Nanobody variants against phosphoribosyl-AMP cyclohydrolase

The nanobody covers a largely polar surface of phosphoribosyl-AMP cyclohydrolase, an enzyme of histidine biosynthesis. The patch includes a short helical stretch of glutamate, threonine and serine, a strand bearing a tryptophan, and loops carrying histidines and charged side chains. All structures and binding effects described here are computer predictions, not measurements.

Target sequence: MKPNFSKGLLPAVVIEEGTKEVLMLAYMNEEAYEKTLKTKRTWFYSRSRRSLWNKGETSGHVQHVQSLYLDCDQDAIVVFVKQVGPACHTGEKTCFHYKII

Starting nanobody sequence: QVQLQESGGGLVQAGGSLRLSCTTSGRTSTIYYLSWFRQAPGEEREFVGAINAARGRTDYADSVKGRFTISRDNAKNTFYLQMNSLKTEDTAVYYCAAEAYVPYSSSEDAHYWGQGTQVTVSS

Computed backbone of the complex, before any changes:
């Protein structure tokens, strides 16, 4: 069973193993997905830079993949990780730290 | 679009101190982490520590906690690694690295690396 990249990039939701907190959302192409599986580190694709990027490569705030799931239509990805340090560039644990309601 | 240059490496006796500098240039306002890594011969590059540009929070690898301190001088676009109580196992090439955000794409990171500076700790 494989993600369906036929229509382009897929959203990948990154969740902290154990706490189940949603850490961030980013996007994968097929190469990023395959590197994520191979290295057990999260890899994503940047449309604006047209390149892969490895979360935490230069901050040390890496994400160690524990498990990965596809949704029922194989067009979205959920990755459970052990997060080293904060996941957000703001320094917060998660990127979803601005409460609206 | 960020350039990094390390300086301050050299030879120091065990138990001594050394301060490394990382001068940043280019689009430095996009940097949200400045980090130090090190690599000893025959080993993989290892994380030493990082500082968050927005909040100033630091974190460190367990092997250097209590001995190394990261600080910054925004007026000089310079970040420092103060290394105290040096041990022979601290001998390595030290790299400054920057993680920067891409404007209007907050889920993406850009990664930049310096050239490295040698630190040798003699017994």
């Amino acid at each position: 069973m494989k993600p369906n990249f036929s229509k382009g990039l897929l959203p990948a939701v990154v969740i902290e193993e154990g706490t189940k907190e949603v850490l961030m959302l980013a996007y994968m192409n097929e190469e990023a997905y395959e590197k994520t599986l191979k290295t057990k580190r999260t890899w994503f694709y940047s449309r604006s830079r047209r390149s892969l990027w490895n979360k935490g490569e230069t901050s040390g705030h890496v994400q160690h993949v524990q498990s990965l799931y596809l949704d029922c239509d194989q067009d979205a990805i959920v990755v459970f990780v052990k997060q080293v340090g904060p996941a957000c560039h703001t320094g917060e644990k998660t990127c979803f730290h601005y409460k609206i309601i | 679009q960020v350039q990094l240059q390390e300086s301050g490496g050299g030879l120091v006796q065990a138990g001594g101190s050394l301060r490394l500098s990382c001068t940043t240039s280019g689009r430095t306002s996009t940097i949200y982490y400045l980090s130090w890594f090190r690599q000893a011969p025959g080993e993989e590059r290892e994380f030493v520590g990082a500082i968050n540009a927005a909040r100033g929070r630091t974190d460190y690898a367990d092997s250097v906690k209590g001995r190394f301190t990261i600080s910054r001088d925004n007026a000089k676009n310079t970040f420092y690694l103060q290394m105290n109580s040096l041990k022979t196992e601290d001998t390595a090439v030290y790299y400054c690295a920057a993680e920067a955000y891409v404007p209007y794409s907050s889920s993406e990171d850009a990664h930049y690396w310096g050239q490295g500076t040698q630190v040798t700790v003699s017994s």

Numbering is sequential along each chain and follows no antibody scheme. The nanobody uses its three binding loops, CDR1, CDR2 and CDR3, together with framework residues that lie against target Glu57 through Gly60. Each step tests a mutation in the parent, meaning the best design so far.

1. What happens on changing aspartate 109 to glutamate in the binder's CDR3? The aspartate rests against target Trp53, forms a salt bridge with Lys55 and hydrogen-bonds through its backbone to Arg49. Prediction: The mutation is predicted to stabilize the complex greatly, and this variant becomes the parent. Glutamate keeps the Trp53 contact and the salt bridge, loses the Arg49 bond, and adds packing against target Lys55 and a hydrogen bond to the Gly56 backbone. Its extra methylene probably lets the carboxylate reach further into this loop, although contacts also shift elsewhere.

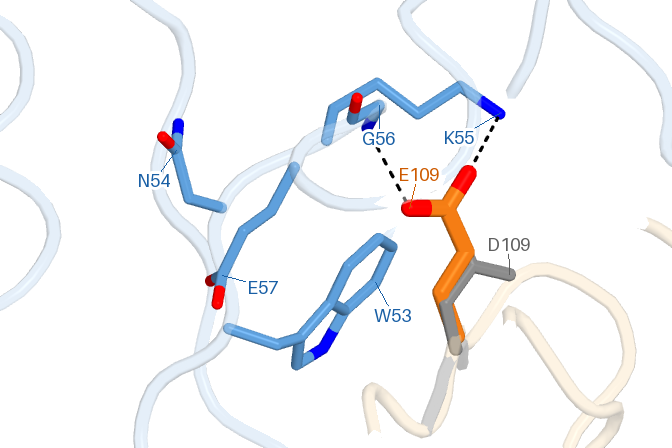
Binder aspartate 109 to glutamate near target Trp53, Lys55 and Gly56, with the old side chain gray, the new one orange and target residues blue. Only one of the repeated predictions is pictured each time, with dashes for its possible hydrogen bonds; the text goes by what most predictions agree on, which may be fewer bonds.

2. Binder Asn52, in CDR2, only grazes target His89. How does asparagine 52 to threonine fare? Prediction: The variant is inferior by the score, so asparagine stays. Threonine makes no lasting target contact, binder Val102 leaves target Arg49, and the hydrogen bonds of binder Glu99 rearrange. The branched side chain may disturb its surroundings, but the contacts offer no clear cause.

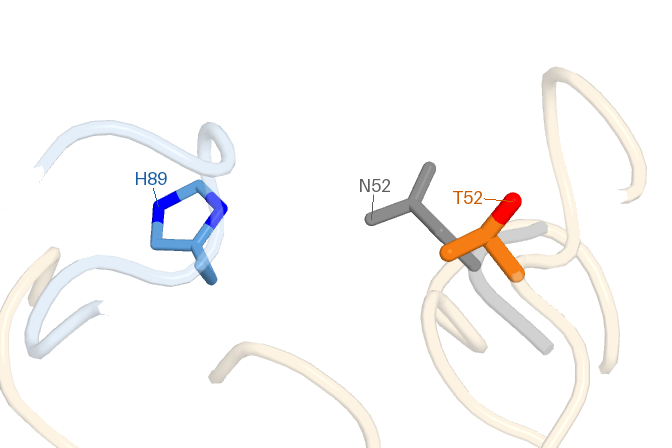
Binder asparagine 52 to threonine beside target His89.

3. In CDR1, binder Tyr33 lies against target Ser59 and His61. What follows from tyrosine 33 to threonine? Prediction: This mutation is predicted to diminish binding and is dropped. Threonine still touches Ser59 but no longer meets His61, suggesting that the broad aromatic ring is needed to span both.

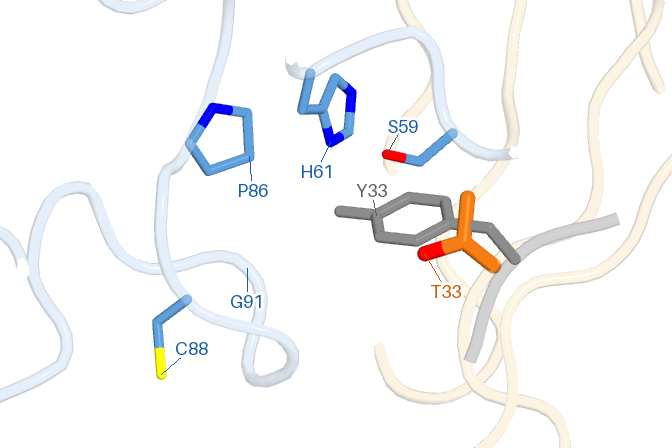
Binder tyrosine 33 to threonine near target Ser59 and His61.

4. What is the effect of glutamate 109 to tryptophan? The binder's glutamate contacts target Trp53, pairs with Lys55 and hydrogen-bonds to the Gly56 backbone. Prediction: Tryptophan is predicted to destabilize the complex severely, and the parent stands. The indole touches target Met24, Trp53, Lys55 and His89, and the residue's backbone bonds to Arg49, but the salt bridge and Gly56 bond disappear. Wider packing apparently cannot replace those polar interactions.

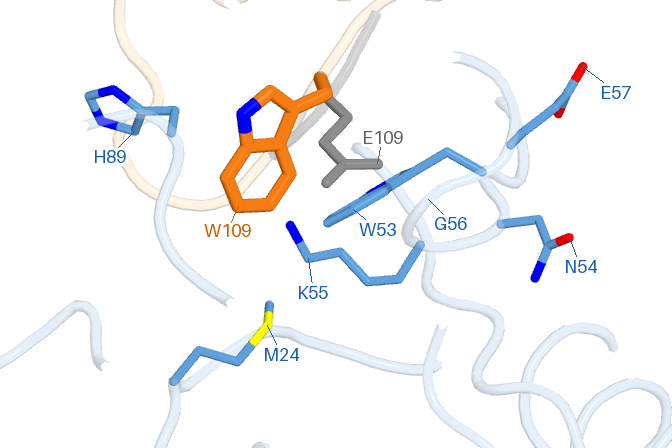
Binder glutamate 109 to tryptophan among target Met24, Trp53, Lys55, Gly56 and His89.

5. The backbone of binder Ala98, in CDR3, hydrogen-bonds to target Thr58. How does alanine 98 to threonine compare? Prediction: By the score it is inferior, and alanine is retained. The backbone bond survives and no other contact changes, so the interface does not explain the result. A larger, branched side chain may fit poorly within the nanobody itself.

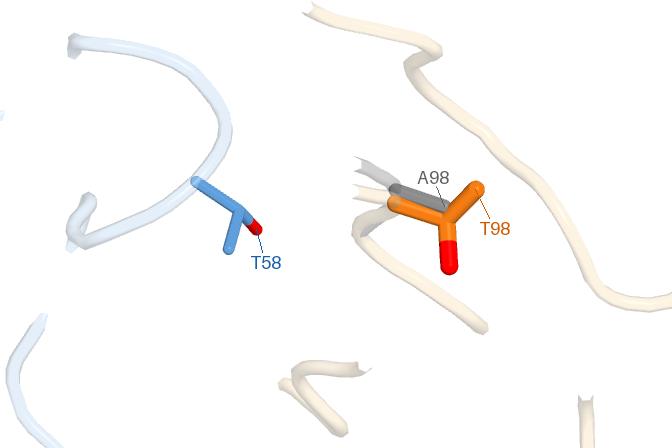
Binder alanine 98 to threonine beside target Thr58.

6. Binder Ser107, in CDR3, hydrogen-bonds to the backbone of target Leu25. What does serine 107 to tyrosine do? Prediction: Computed binding is essentially unchanged, and the parent is kept. Tyrosine merely brushes target Leu25 and Trp53, while binder Ala110 loses touch with target Arg49. The serine's hydrogen bond seems dispensable, and the ring finds little to grip.

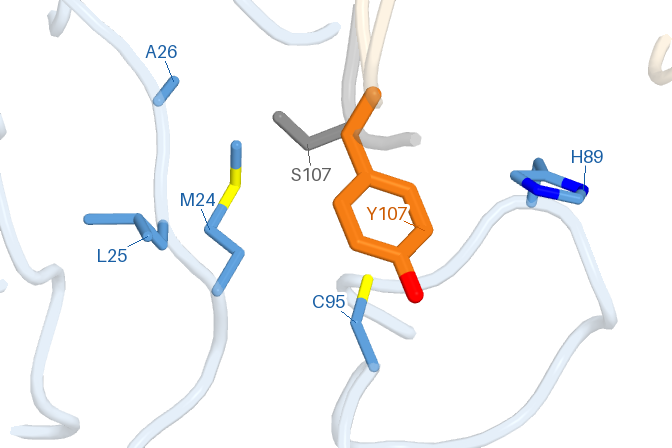
Binder serine 107 to tyrosine near target Met24, Leu25 and Ala26.

7. What comes of histidine 111 to serine? In the parent, this CDR3 histidine sits against target Glu57 and Thr58. Prediction: The change is predicted to destabilize the complex and is set aside. Serine touches and hydrogen-bonds to Thr58 but gives up Glu57, and binder Glu99 loses its backbone bond to target Thr58. Despite gains elsewhere, serine probably fits the helical stretch less well than the imidazole ring does.

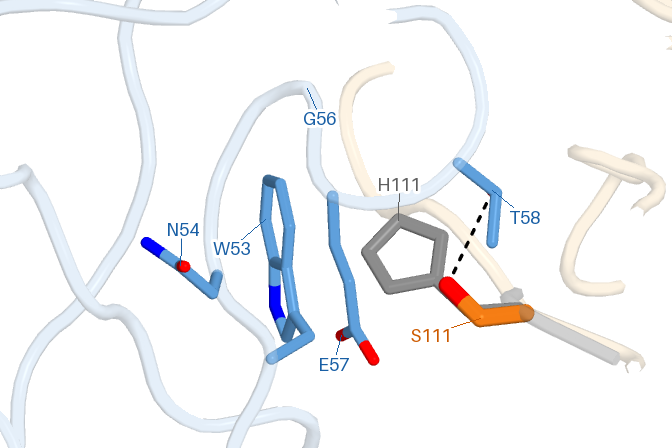
Binder histidine 111 to serine near target Asn54, Glu57 and Thr58.

8. Binder Ser107 still bonds to the target's Leu25 backbone. How does serine 107 to leucine turn out? Prediction: Variant and parent are about level by the score, so serine remains. Leucine exchanges the hydrogen bond for packing against target Cys95. Taken with the tyrosine result, this suggests a position with little preference for size or polarity.

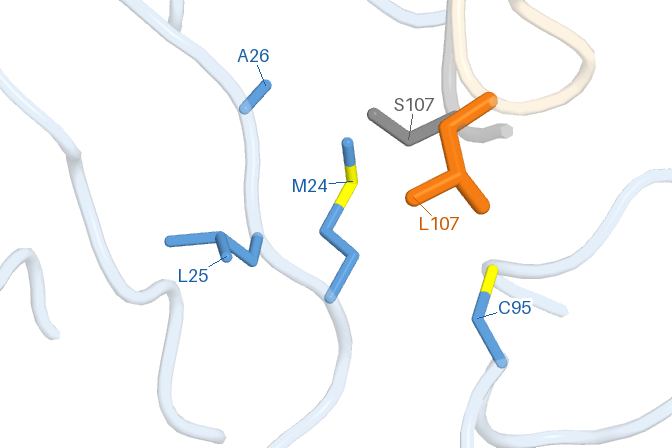
Binder serine 107 to leucine near target Leu25 and Cys95.

9. In the parent's CDR1, Tyr32 both leans on and hydrogen-bonds to target His89. What results from tyrosine 32 to serine? Prediction: The mutation is predicted to boost binding and is carried forward. Serine touches His89 without the hydrogen bond. Binder Tyr101 now also meets that histidine, and binder Asp59 bonds to target His61, though binder Val102 loses its packing on target Arg49. Removing the bulky ring may let neighboring side chains settle more favorably.

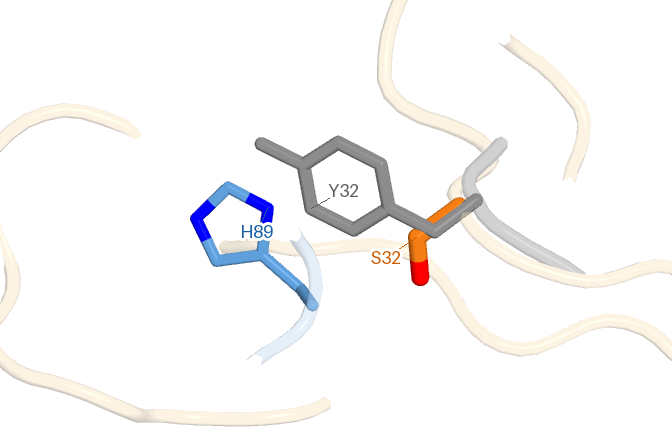
Binder tyrosine 32 to serine beside target His89.

10. With Ser32 now in the binder, how does glutamate 109 to tryptophan fare? The glutamate still engages target Trp53, Lys55 and the Gly56 backbone. Prediction: The variant is far inferior by the score, and glutamate stays. Tryptophan lies against target Met24, Trp53, His89 and Cys95, leaving Lys55 and Gly56 altogether. A similar penalty in both parents supports the idea that this loop favors a well-placed carboxylate.

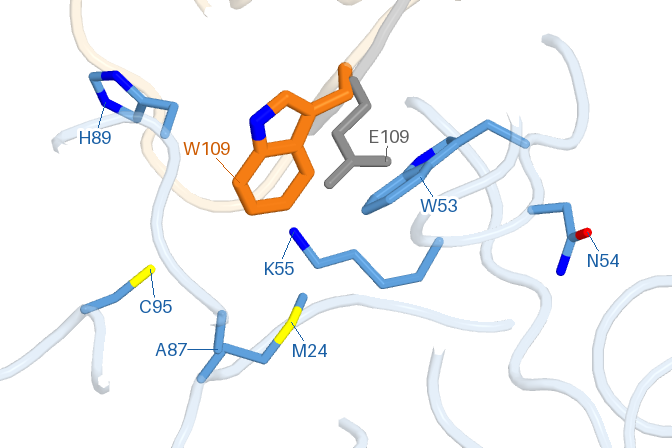
Binder glutamate 109 to tryptophan among target Met24, Trp53, Lys55, His89 and Cys95.

11. What about tyrosine 33 to serine, where the binder's ring covers target Ser59 and His61? Prediction: Serine is predicted to diminish binding and is not adopted. It reaches only Ser59. Binder Phe47 also loses contact with that residue, and binder Arg55 loses its bond to the target's Thr90 backbone. As with threonine, a short side chain seems unable to stand in for the ring.

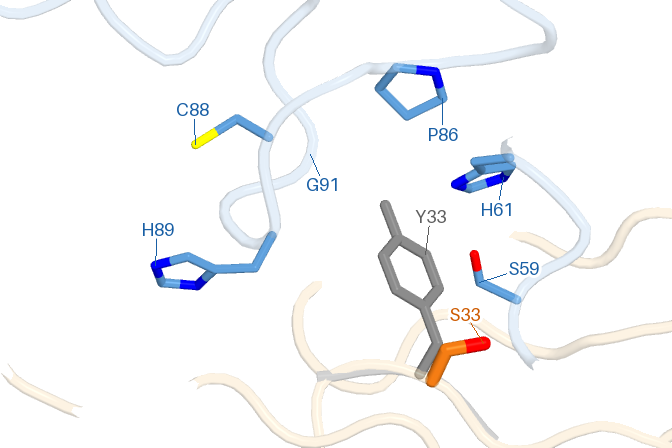
Binder tyrosine 33 to serine near target Ser59, His61 and His89.

12. Starting from the same contacts with target Ser59 and His61, what does tyrosine 33 to phenylalanine do? Prediction: Modelled binding holds about steady, and the parent keeps tyrosine. Phenylalanine preserves both contacts and adds target His89, although binder Arg55 loses its bond to target Thr90. The ring, rather than the hydroxyl, appears to be what this position contributes.

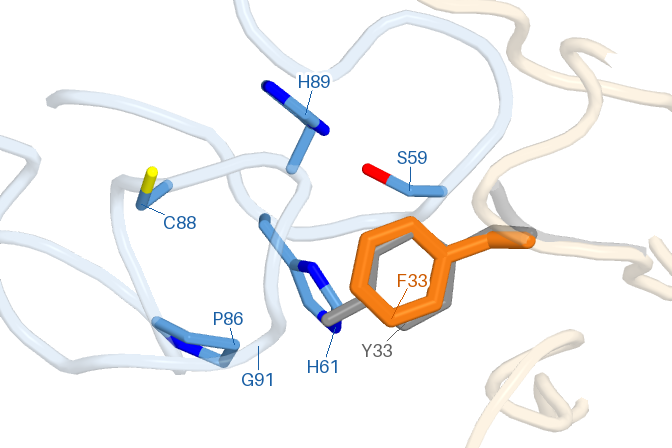
Binder tyrosine 33 to phenylalanine near target Ser59, His61 and His89.

13. Binder Ser106, in CDR3, has no persistent contact with the target. What is the effect of serine 106 to methionine? Prediction: The score hardly moves, leaving the parent in place. The longer side chain reaches target Tyr27. That contact may be too peripheral to repay the cost of ordering a flexible methionine.

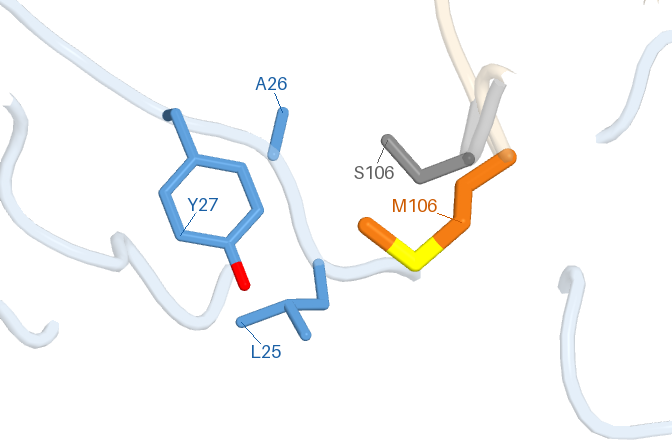
Binder serine 106 to methionine near target Leu25, Ala26 and Tyr27.

14. Binder Glu99, in CDR3, hydrogen-bonds to target Ser59 and, through its own backbone, to Thr58. How does glutamate 99 to glutamine compare? Prediction: The complex is expected to be about equally stable, and glutamate is retained. Glutamine makes the same bonds, and binder His111 gains a bond to the target's Thr58 backbone. Hydrogen bonding seems to matter more here than negative charge.

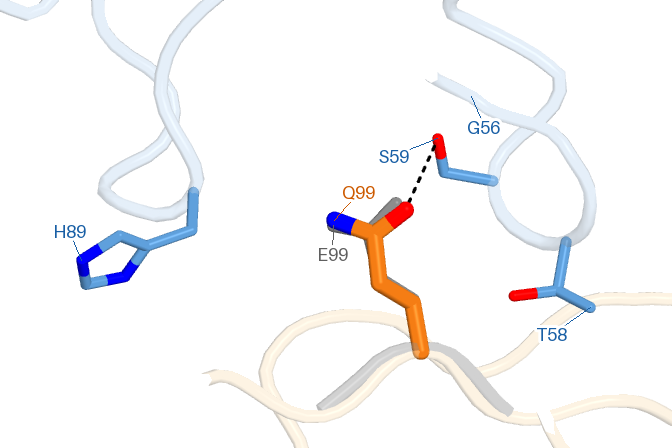
Binder glutamate 99 to glutamine near target Thr58 and Ser59.

15. What follows from glutamate 99 to arginine, given the same starting bonds to target Thr58 and Ser59? Prediction: Arginine is predicted to diminish binding sharply and is rejected. It keeps the backbone bond to Thr58 and touches target His89, but loses Ser59 and brings a positive charge close to target Lys55. Binder Tyr101 also loses its hold on target His89. Charge repulsion, the missing bond and added bulk are all plausible causes.

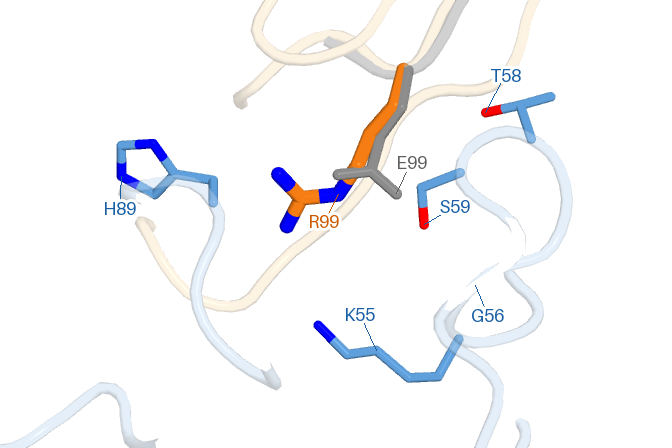
Binder glutamate 99 to arginine among target Lys55, Thr58, Ser59 and His89.

16. Binder Val102, in CDR3, makes only glancing contact with target Ser48 and Arg49. What happens with valine 102 to alanine? Prediction: No appreciable change in binding is predicted, so the parent stands. Alanine has no stable target contact, while binder Glu109 gains a backbone bond to target Arg49. The valine's extra methyl groups probably contribute little.

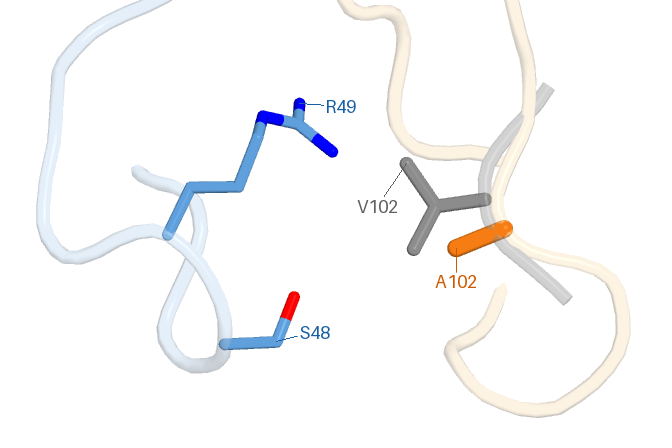
Binder valine 102 to alanine near target Ser48 and Arg49.

17. In the current parent, His111 rests on target Glu57 and Thr58 and hydrogen-bonds to Thr58 and the Asn54 backbone. How does histidine 111 to tryptophan turn out? Prediction: It is predicted to destabilize the complex strongly, and histidine stays. Tryptophan presses against target Trp53, Asn54, Glu57 and Thr58 without the histidine's hydrogen bonds, and binder Trp113 loses its bond to target Glu57. With serine also disfavored, the site seems suited to a medium-sized polar ring.

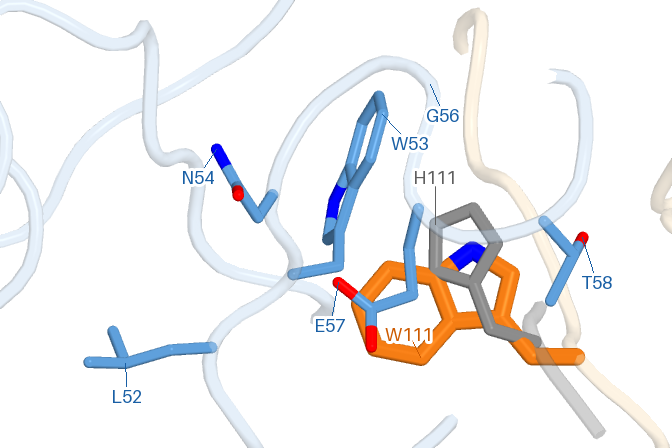
Binder histidine 111 to tryptophan among target Trp53, Asn54, Glu57 and Thr58.

18. Binder Ala110, in CDR3, sits against target Arg49. What comes of alanine 110 to glutamate? Prediction: The variant is superior by the score and becomes the parent. Glutamate keeps the packing and adds a salt bridge to Arg49, the likely source of the gain. Next door, binder His111 trades its hydrogen bonds with target Asn54 and Thr58 for a bond to Glu57.

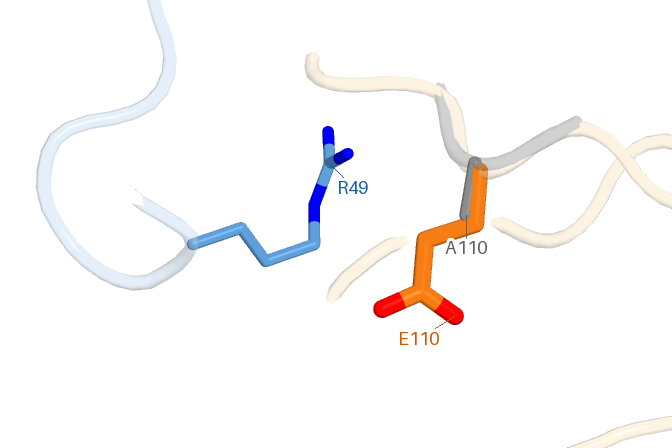
Binder alanine 110 to glutamate beside target Arg49.

The best design overall combines tyrosine 32 to serine, aspartate 109 to glutamate and alanine 110 to glutamate. It is far superior to the starting nanobody by the score, and its interface is predicted with confidence.

Final nanobody sequence: QVQLQESGGGLVQAGGSLRLSCTTSGRTSTISYLSWFRQAPGEEREFVGAINAARGRTDYADSVKGRFTISRDNAKNTFYLQMNSLKTEDTAVYYCAAEAYVPYSSSEEEHYWGQGTQVTVSS

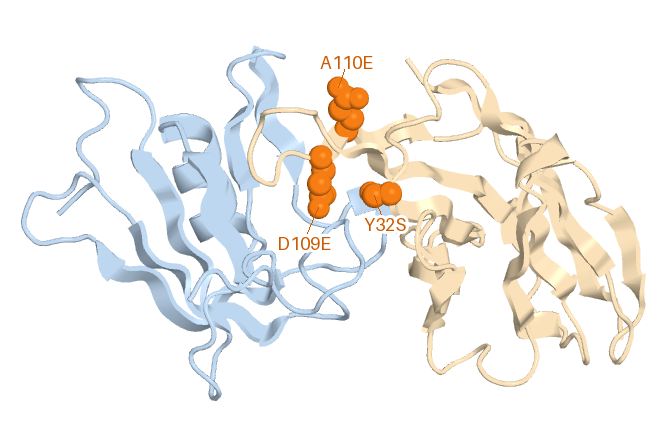
The whole final complex, with the target pale blue, the binder pale orange and the side chains that differ from the start as orange spheres.

The predictions favor a binder that meets the target's basic loops with acidic side chains of sufficient reach. Glutamate at binder position 109 pairs with target Lys55 while contacting Trp53 and the Gly56 backbone, and glutamate at 110 pairs with target Arg49. Around target Glu57 through His61, they favor histidine at binder position 111, glutamate or glutamine at 99, and tyrosine or phenylalanine at 33. The binder's framework aromatics Phe37, Phe47 and Trp113 also cover this region, though no step tests them. Beside target His89, serine is preferred to tyrosine at binder position 32.

Binder positions 102, 106 and 107 tolerate the mutations tried, without benefit. The predictions argue against threonine at 52 or 98, short side chains at 33 or 111, and most strongly against arginine at 99 or tryptophan at 109 or 111. On this surface, they favor matched charges and well-fitted polar groups over bulk that simply touches more of the target.